Interviewer: The target is a bacterial tetratrico peptide repeat group 5 domain-containing protein.

Target sequence: MEWRVRMAAVWAEADRLEGAEFVRRVDELAAERPDDPLALFEQGGSRDSTGDEAGAERFYRAALAAGLPADERAQCVIQLASTVRNLGRPEESLELLREEFEGRPDSPYADAGVAFAALALVDLGRPVEAVAALLHALTPHLPRYHRSVPAYADALLER

Starting binder: MSEEEEEEEEEEEEEEKIWIRNLKDLLEELLEEVKEILKNLDDSDESSEEPALLKTLLELAEEIFEKVIEELEKEEKELEN

This is the structural model for those sequences.
Amino acid sequence: MEWRVRMAAVWAEADRLEGAEFVRRVDELAAERPDDPLALFEQGGSRDSTGDEAGAERFYRAALAAGLPADERAQCVIQLASTVRNLGRPEESLELLREEFEGRPDSPYADAGVAFAALALVDLGRPVEAVAALLHALTPHLPRYHRSVPAYADALLER
Amino acid sequence: MSEEEEEEEEEEEEEEKIWIRNLKDLLEELLEEVKEILKNLDDSDESSEEPALLKTLLELAEEIFEKVIEELEKEEKELEN
């Protein structure tokens, strides 16, 4: 059975397994591909989903250092930023997201990146900036207001 | 304090109240739009990544707008006292 299919099967059983057993099963599959950035990413995700944010951070950073493909890199940066914010470092969370998504407006993950950056901004006591960023990201998805909402977002930042 | 200084301070306070009310009203209107879009996405059988990413944006926007609306309501009450 292909490694990715086997990994997906382990994730499908996550709700039925105790957290430590789930992490062990992910680690067993990851050990078949040592230093593979995708395997490292899965090891980070399993720890994140079972409450080990410090472990998740270490594996996410290792996955990024090993070199993830562009779409998986964006996903990993979003998950790392969320983990780092939960660990009490919202400024670093915001920086991670800005470094990944600045200059990449066409990324399929750019809107999710804005959403997690807005969460970090709220934690930093900068909710007006968070709202302005969200208004810009929401505009294409609204049934109307395509001129007025971005104009209002820009006006919020000038106050 | 001169009368001009008192009038200027009263105008600034009133402008702040209007700004808070206008922002709160906008966020409440957009929150209702966000909730409607989310409801339509939840009723869909589609499992593609694009709807999931939009759902993530909308769910987080809903959370942030509700939080900011609560803060604006608190500030509005403080200015009325």

Designer: Every structure and outcome here is computed, not measured.

Interviewer: In the first round, how would L27Y change the interaction with the target?

Designer: It is predicted to weaken it greatly. L27, on the binder's first helix, packs against the target's V131. With tyrosine, no reliable binding pose emerges, perhaps because a large ring with a hydroxyl cannot fit this nonpolar spot.

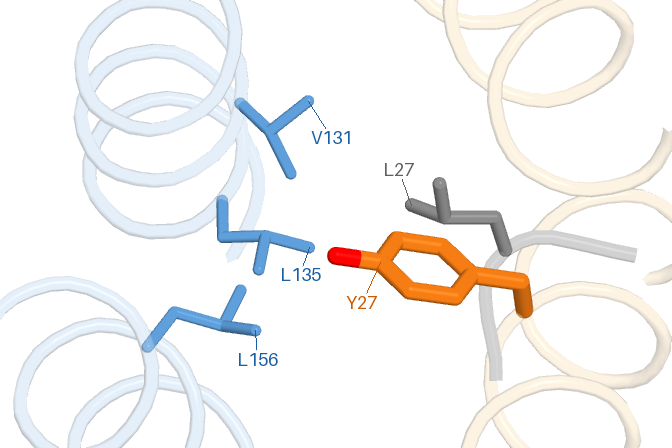
L27Y near the target's V131, L135 and L156, with the old side chain gray, the new one orange and target residues blue. Each close-up shows one of several predicted models, with close polar atoms joined by dashes; some don't hold up in repeat predictions, and the text doesn't count them.

Interviewer: Would the I64S variant lose its grip on the target?

Designer: Yes, its modelled grip loosens sharply. I64, on the second helix, lies against the target's A118, L119, V122 and L134. The serine variant has no dependable pose; a small polar side chain probably leaves that hydrophobic patch unfilled.

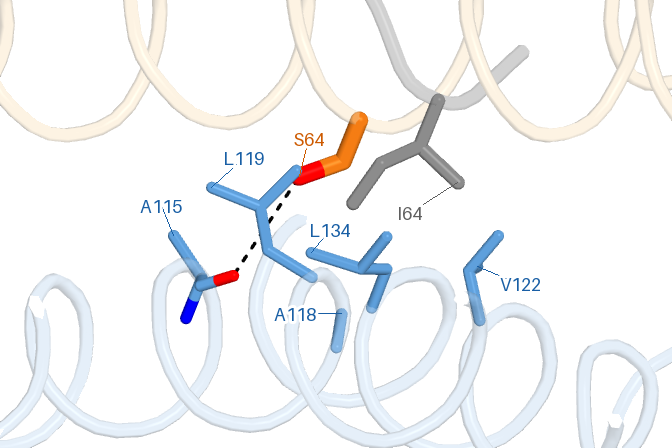
I64S with the target's A115, A118, L119, V122 and L134.

Interviewer: Would E49K outcompete the parent sequence?

Designer: Yes, by a wide predicted margin. E49, on the second helix, only grazes the target's Y109, whereas lysine forms a salt bridge with the target's D71. Placing a positive charge near that aspartate likely explains the gain. E49K joins the parent sequence.

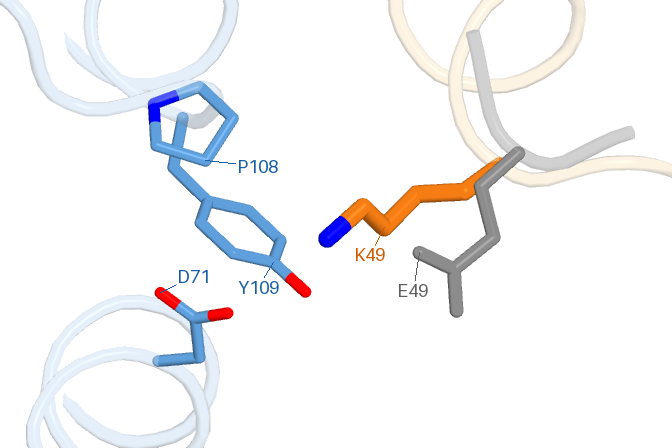
E49K with the target's D71, P108 and Y109.

Interviewer: Does E33A/L53M/L57K show enhanced affinity?

Designer: No, predicted affinity is greatly diminished. On the first helix, E33 touches the target's P143 and pairs with R144. On the second, L53 rests on the target's P108 and Y109, and L57 on D111, A137 and L138. The variant finds no convincing pose. Losing a salt bridge or burying a lysine could each hurt, but the edits cannot be separated.

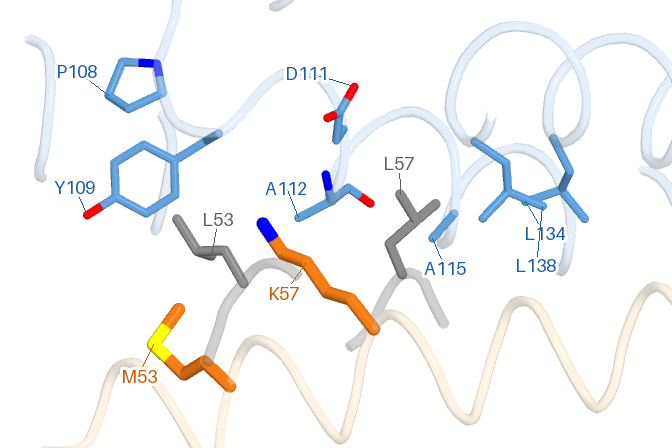
L53M and L57K, overlaid on the parent's pose, with the target's P108, Y109, D111, A112, A115, L134 and L138.

Interviewer: Does L23I leave affinity intact?

Designer: No, computed affinity drops steeply. L23, on the first helix, contacts the target's L156; isoleucine keeps that contact and adds Y152. The contacts don't explain the loss, though isoleucine branches closer to the backbone and may sit less comfortably in the helix.

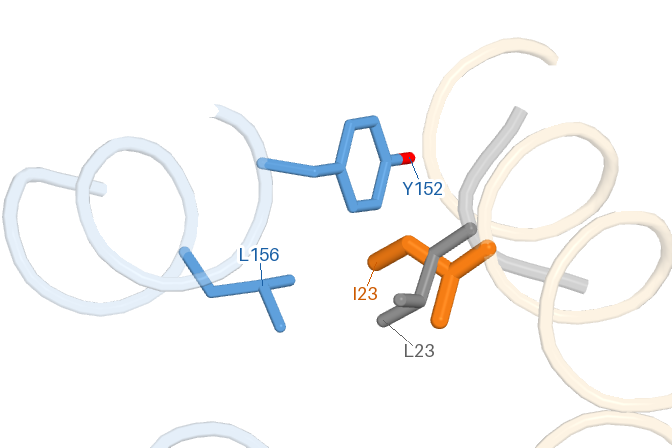
L23I beside the target's Y152 and L156.

Interviewer: How would L60Y change the interaction?

Designer: It is expected to weaken it considerably. Both residues reach from the second helix to the target's A115, F116 and L119. With the partners unchanged, I can only suggest that tyrosine is too bulky there.

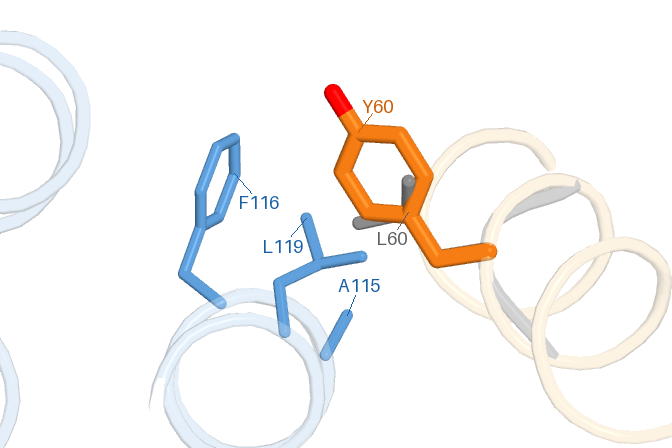
L60Y against the target's A115, F116 and L119.

Interviewer: Would the E33Q variant lose its grip?

Designer: Yes, the predicted grip is much looser. Glutamine gives up the salt bridge to the target's R144 and merely brushes L142, P143 and Y145. The binder's K49 gains a hydrogen bond to the target's Y109, but the likely problem is losing a charge pair with no firm local packing to replace it.

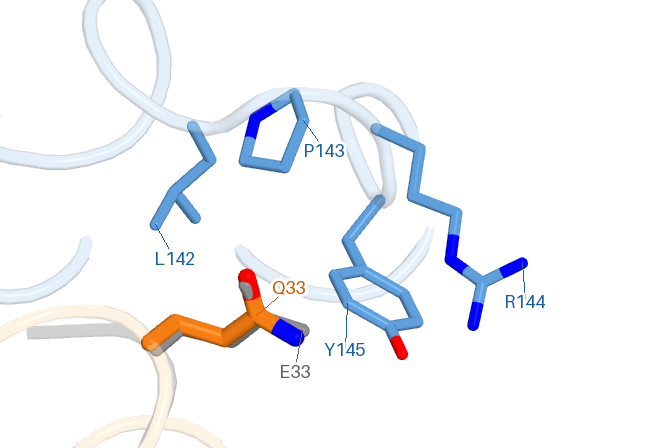
E33Q beside the target's L142, P143, R144 and Y145.

Interviewer: Would N22S outcompete the parent sequence?

Designer: No, it is predicted to lose. N22, on the first helix, hardly reaches the target's Y152, while serine hydrogen-bonds to it. That doesn't account for the decline, although an exposed hydrogen bond often gains little over bonding to water.

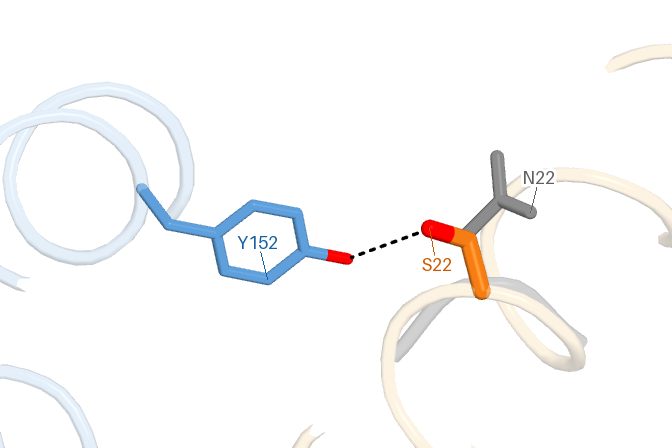
N22S next to the target's Y152.

Interviewer: Does L54Y show enhanced affinity?

Designer: No, modelled affinity is much diminished. Both side chains, on the second helix, contact the target's H141, but their surroundings shift. The binder's V34, L57 and L60 lose the target's L138, A137 and L119, respectively. Its L57 gains H141, its E63 gains L119, and its K67 approaches the target's similarly charged R85. The larger ring may push the helices out of position.

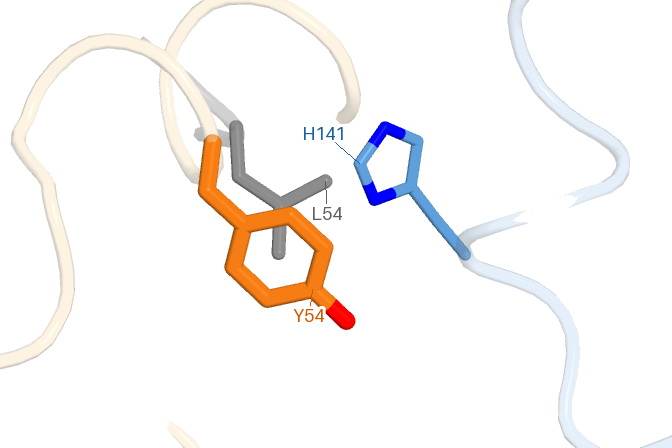
L54Y against the target's H141.

Interviewer: Does E71I leave affinity intact?

Designer: Predicted affinity actually increases. The binder's E71, late in the second helix, has no lasting target contact. Isoleucine settles against the target's P127, as does the binder's V68, while contact with the target's L119 passes from L60 to E63. Covering the nonpolar proline ring plausibly extends the interface. E71I is carried forward.

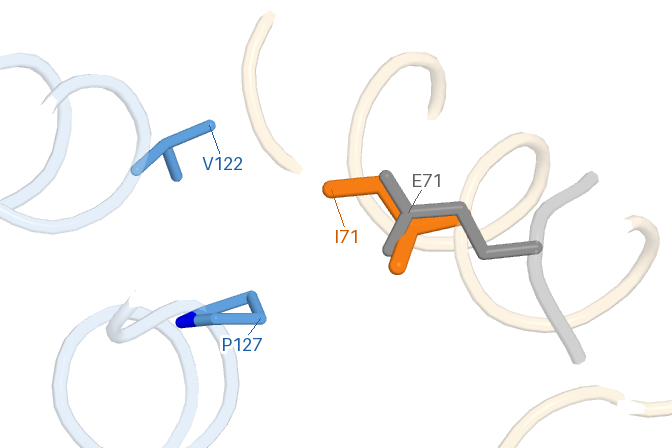
E71I near the target's V122 and P127.

Interviewer: How would L26Y change the interaction?

Designer: It likely wouldn't, according to the prediction. Either residue leans from the first helix onto the target's Y152. The binder's L30 loses the target's L142 and V149, while its L57 gains H141 and its I64 gains A115. These shifts may cancel, and the parent sequence keeps L26.

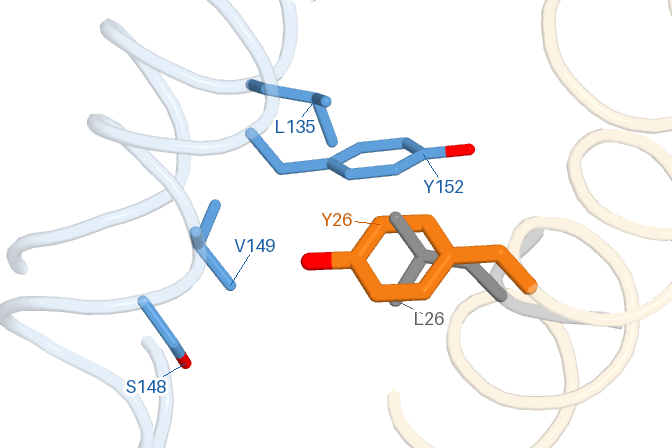
L26Y with the target's L135, S148, V149 and Y152.

Interviewer: Would the L53I variant lose its grip?

Designer: No, its computed grip stays about the same. Isoleucine keeps the target's Y109 and trades P108 for A112. The binder's K49 picks up P108 and its L60 regains L119, while a few other second-helix contacts fade. This site seems to accept either shape, and L53 stays.

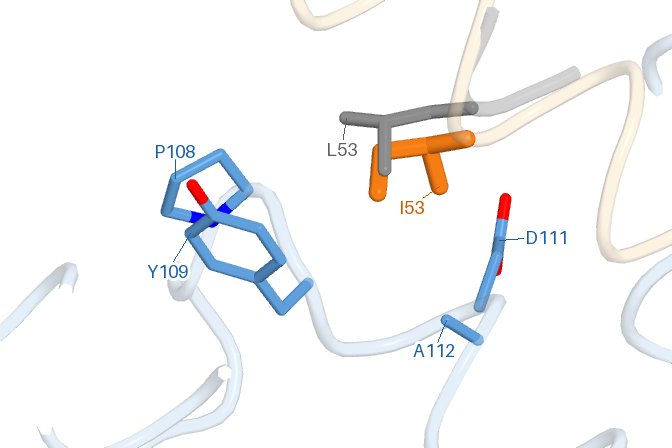
L53I with the target's P108, Y109, D111 and A112.

Interviewer: Would W19F outcompete the parent sequence?

Designer: No, the prediction has it losing. Both rings extend from the first helix to the target's L156 and R159. Tryptophan's broader face may cover the leucine and arginine better, though the contacts alone don't show that.

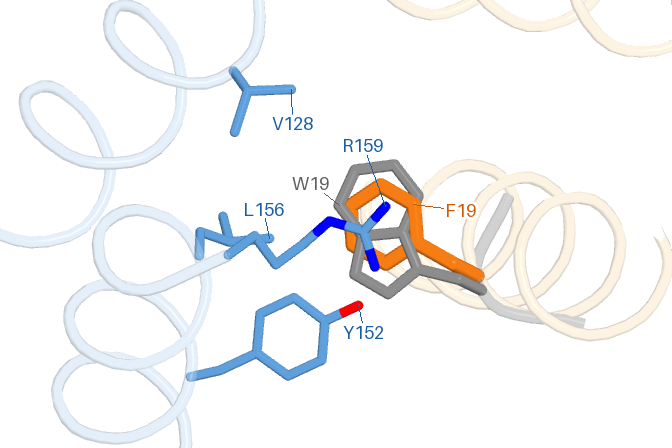
W19F with the target's V128, Y152, L156 and R159.

Interviewer: Does N22D/L30M/E33I show enhanced affinity?

Designer: Yes, predicted affinity is enhanced. All three sit on the first helix. D22, like asparagine, only skims the target's Y152. M30 keeps leucine's contacts with the target's L142, Y145 and V149 and adds L135. I33 exchanges the R144 salt bridge for packing on P143 and Y145. The binder's E29 also gains packing on Y145, and its F65 moves from L135 to V131, while its E63 and K67 lose packing contacts.

Nonpolar contact may compensate for the missing charge pair in a way glutamine could not, but no single edit can take the credit. All three enter the parent sequence.

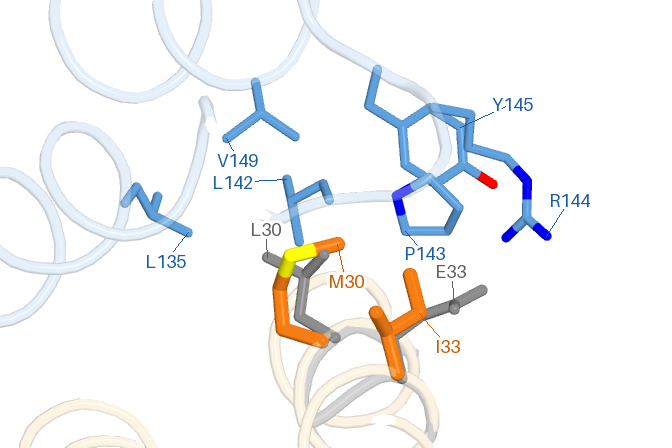
L30M and E33I with the target's L135, L142, P143, R144, Y145 and V149.

Interviewer: Does L60T leave affinity intact?

Designer: Yes, modelled affinity is essentially intact. Threonine keeps the target's A115 and L119 but loses F116. The binder's I64 and F65 gain V122 and L135, its L27 and L53 lose V131 and P108, and its K67 moves away from R85. Alongside L60Y, this suggests the site tolerates shrinking better than enlarging. L60 stays.

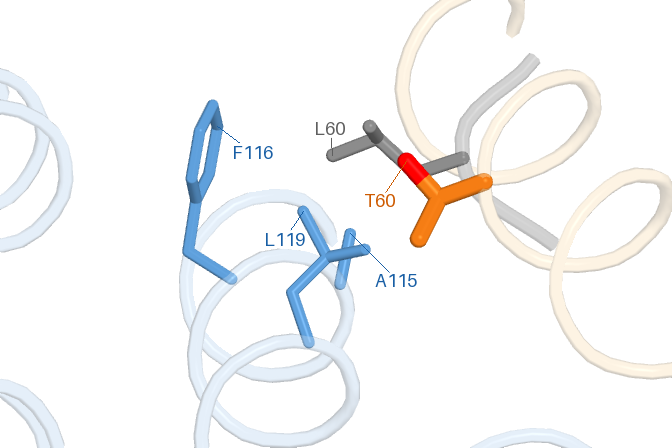
L60T against the target's A115, F116 and L119.

Interviewer: How would L57F change the interaction?

Designer: It is predicted to make little difference. Phenylalanine keeps the target's D111, A137 and L138 and adds A115, L134 and H141. The binder's I33 gains L142, but its A61 loses L138 and its F65 loses V131. The ring seems to fit at its neighbors' expense, so L57 stays.

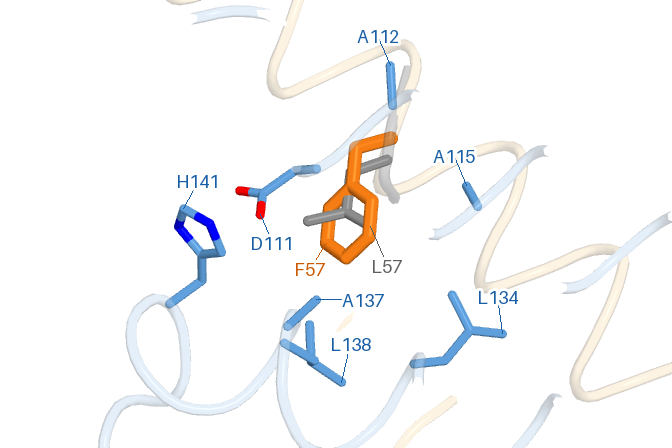
L57F with the target's D111, A112, A115, L134, A137, L138 and H141.

Interviewer: Which design comes out best overall?

Designer: The one carrying N22D/L30M/E33I/E49K/E71I. It has a confidently modelled interface and is predicted to bind far better than the starting binder.

Its sequence is: MSEEEEEEEEEEEEEEKIWIRDLKDLLEEMLEIVKEILKNLDDSDESSKEPALLKTLLELAEEIFEKVIEILEKEEKELEN

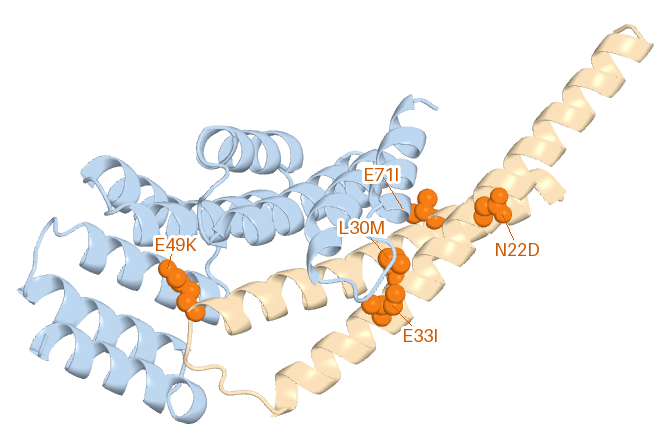
The final complex, with the target pale blue, the binder pale orange and side chains that differ from the start as orange spheres.

Interviewer: What does this target want from a binder?

Designer: The predictions favor two helices with closely fitted nonpolar faces. On the first, they favor tryptophan at 19 against the target's L156 and R159, and leucines at 23 and 27 against L156 and V131. The binder's E16 pairs with the target's R159, and its E29 hydrogen-bonds to Y145. M30 and I33, favored only as a set with D22, cover the target's loop from L142 to Y145.

On the second helix, the binder's L54, L57, L60, I64, F65 and V68 span the target's surface around A115, L119, V131, L134, L138 and H141, and isoleucine at 71 extends this to P127. Lysine is favored over glutamate at 49, although its salt bridge to the target's D71 is not evident in the final model.

Binder positions 26, 53 and 57 accept some other hydrophobic shapes, and 60 accepts threonine, with no predicted gain. The predictions argue against tyrosine at 27, 54 or 60, serine at 22 or 64, isoleucine at 23, phenylalanine at 19, and removing the charge at 33 without supplying packing in its place.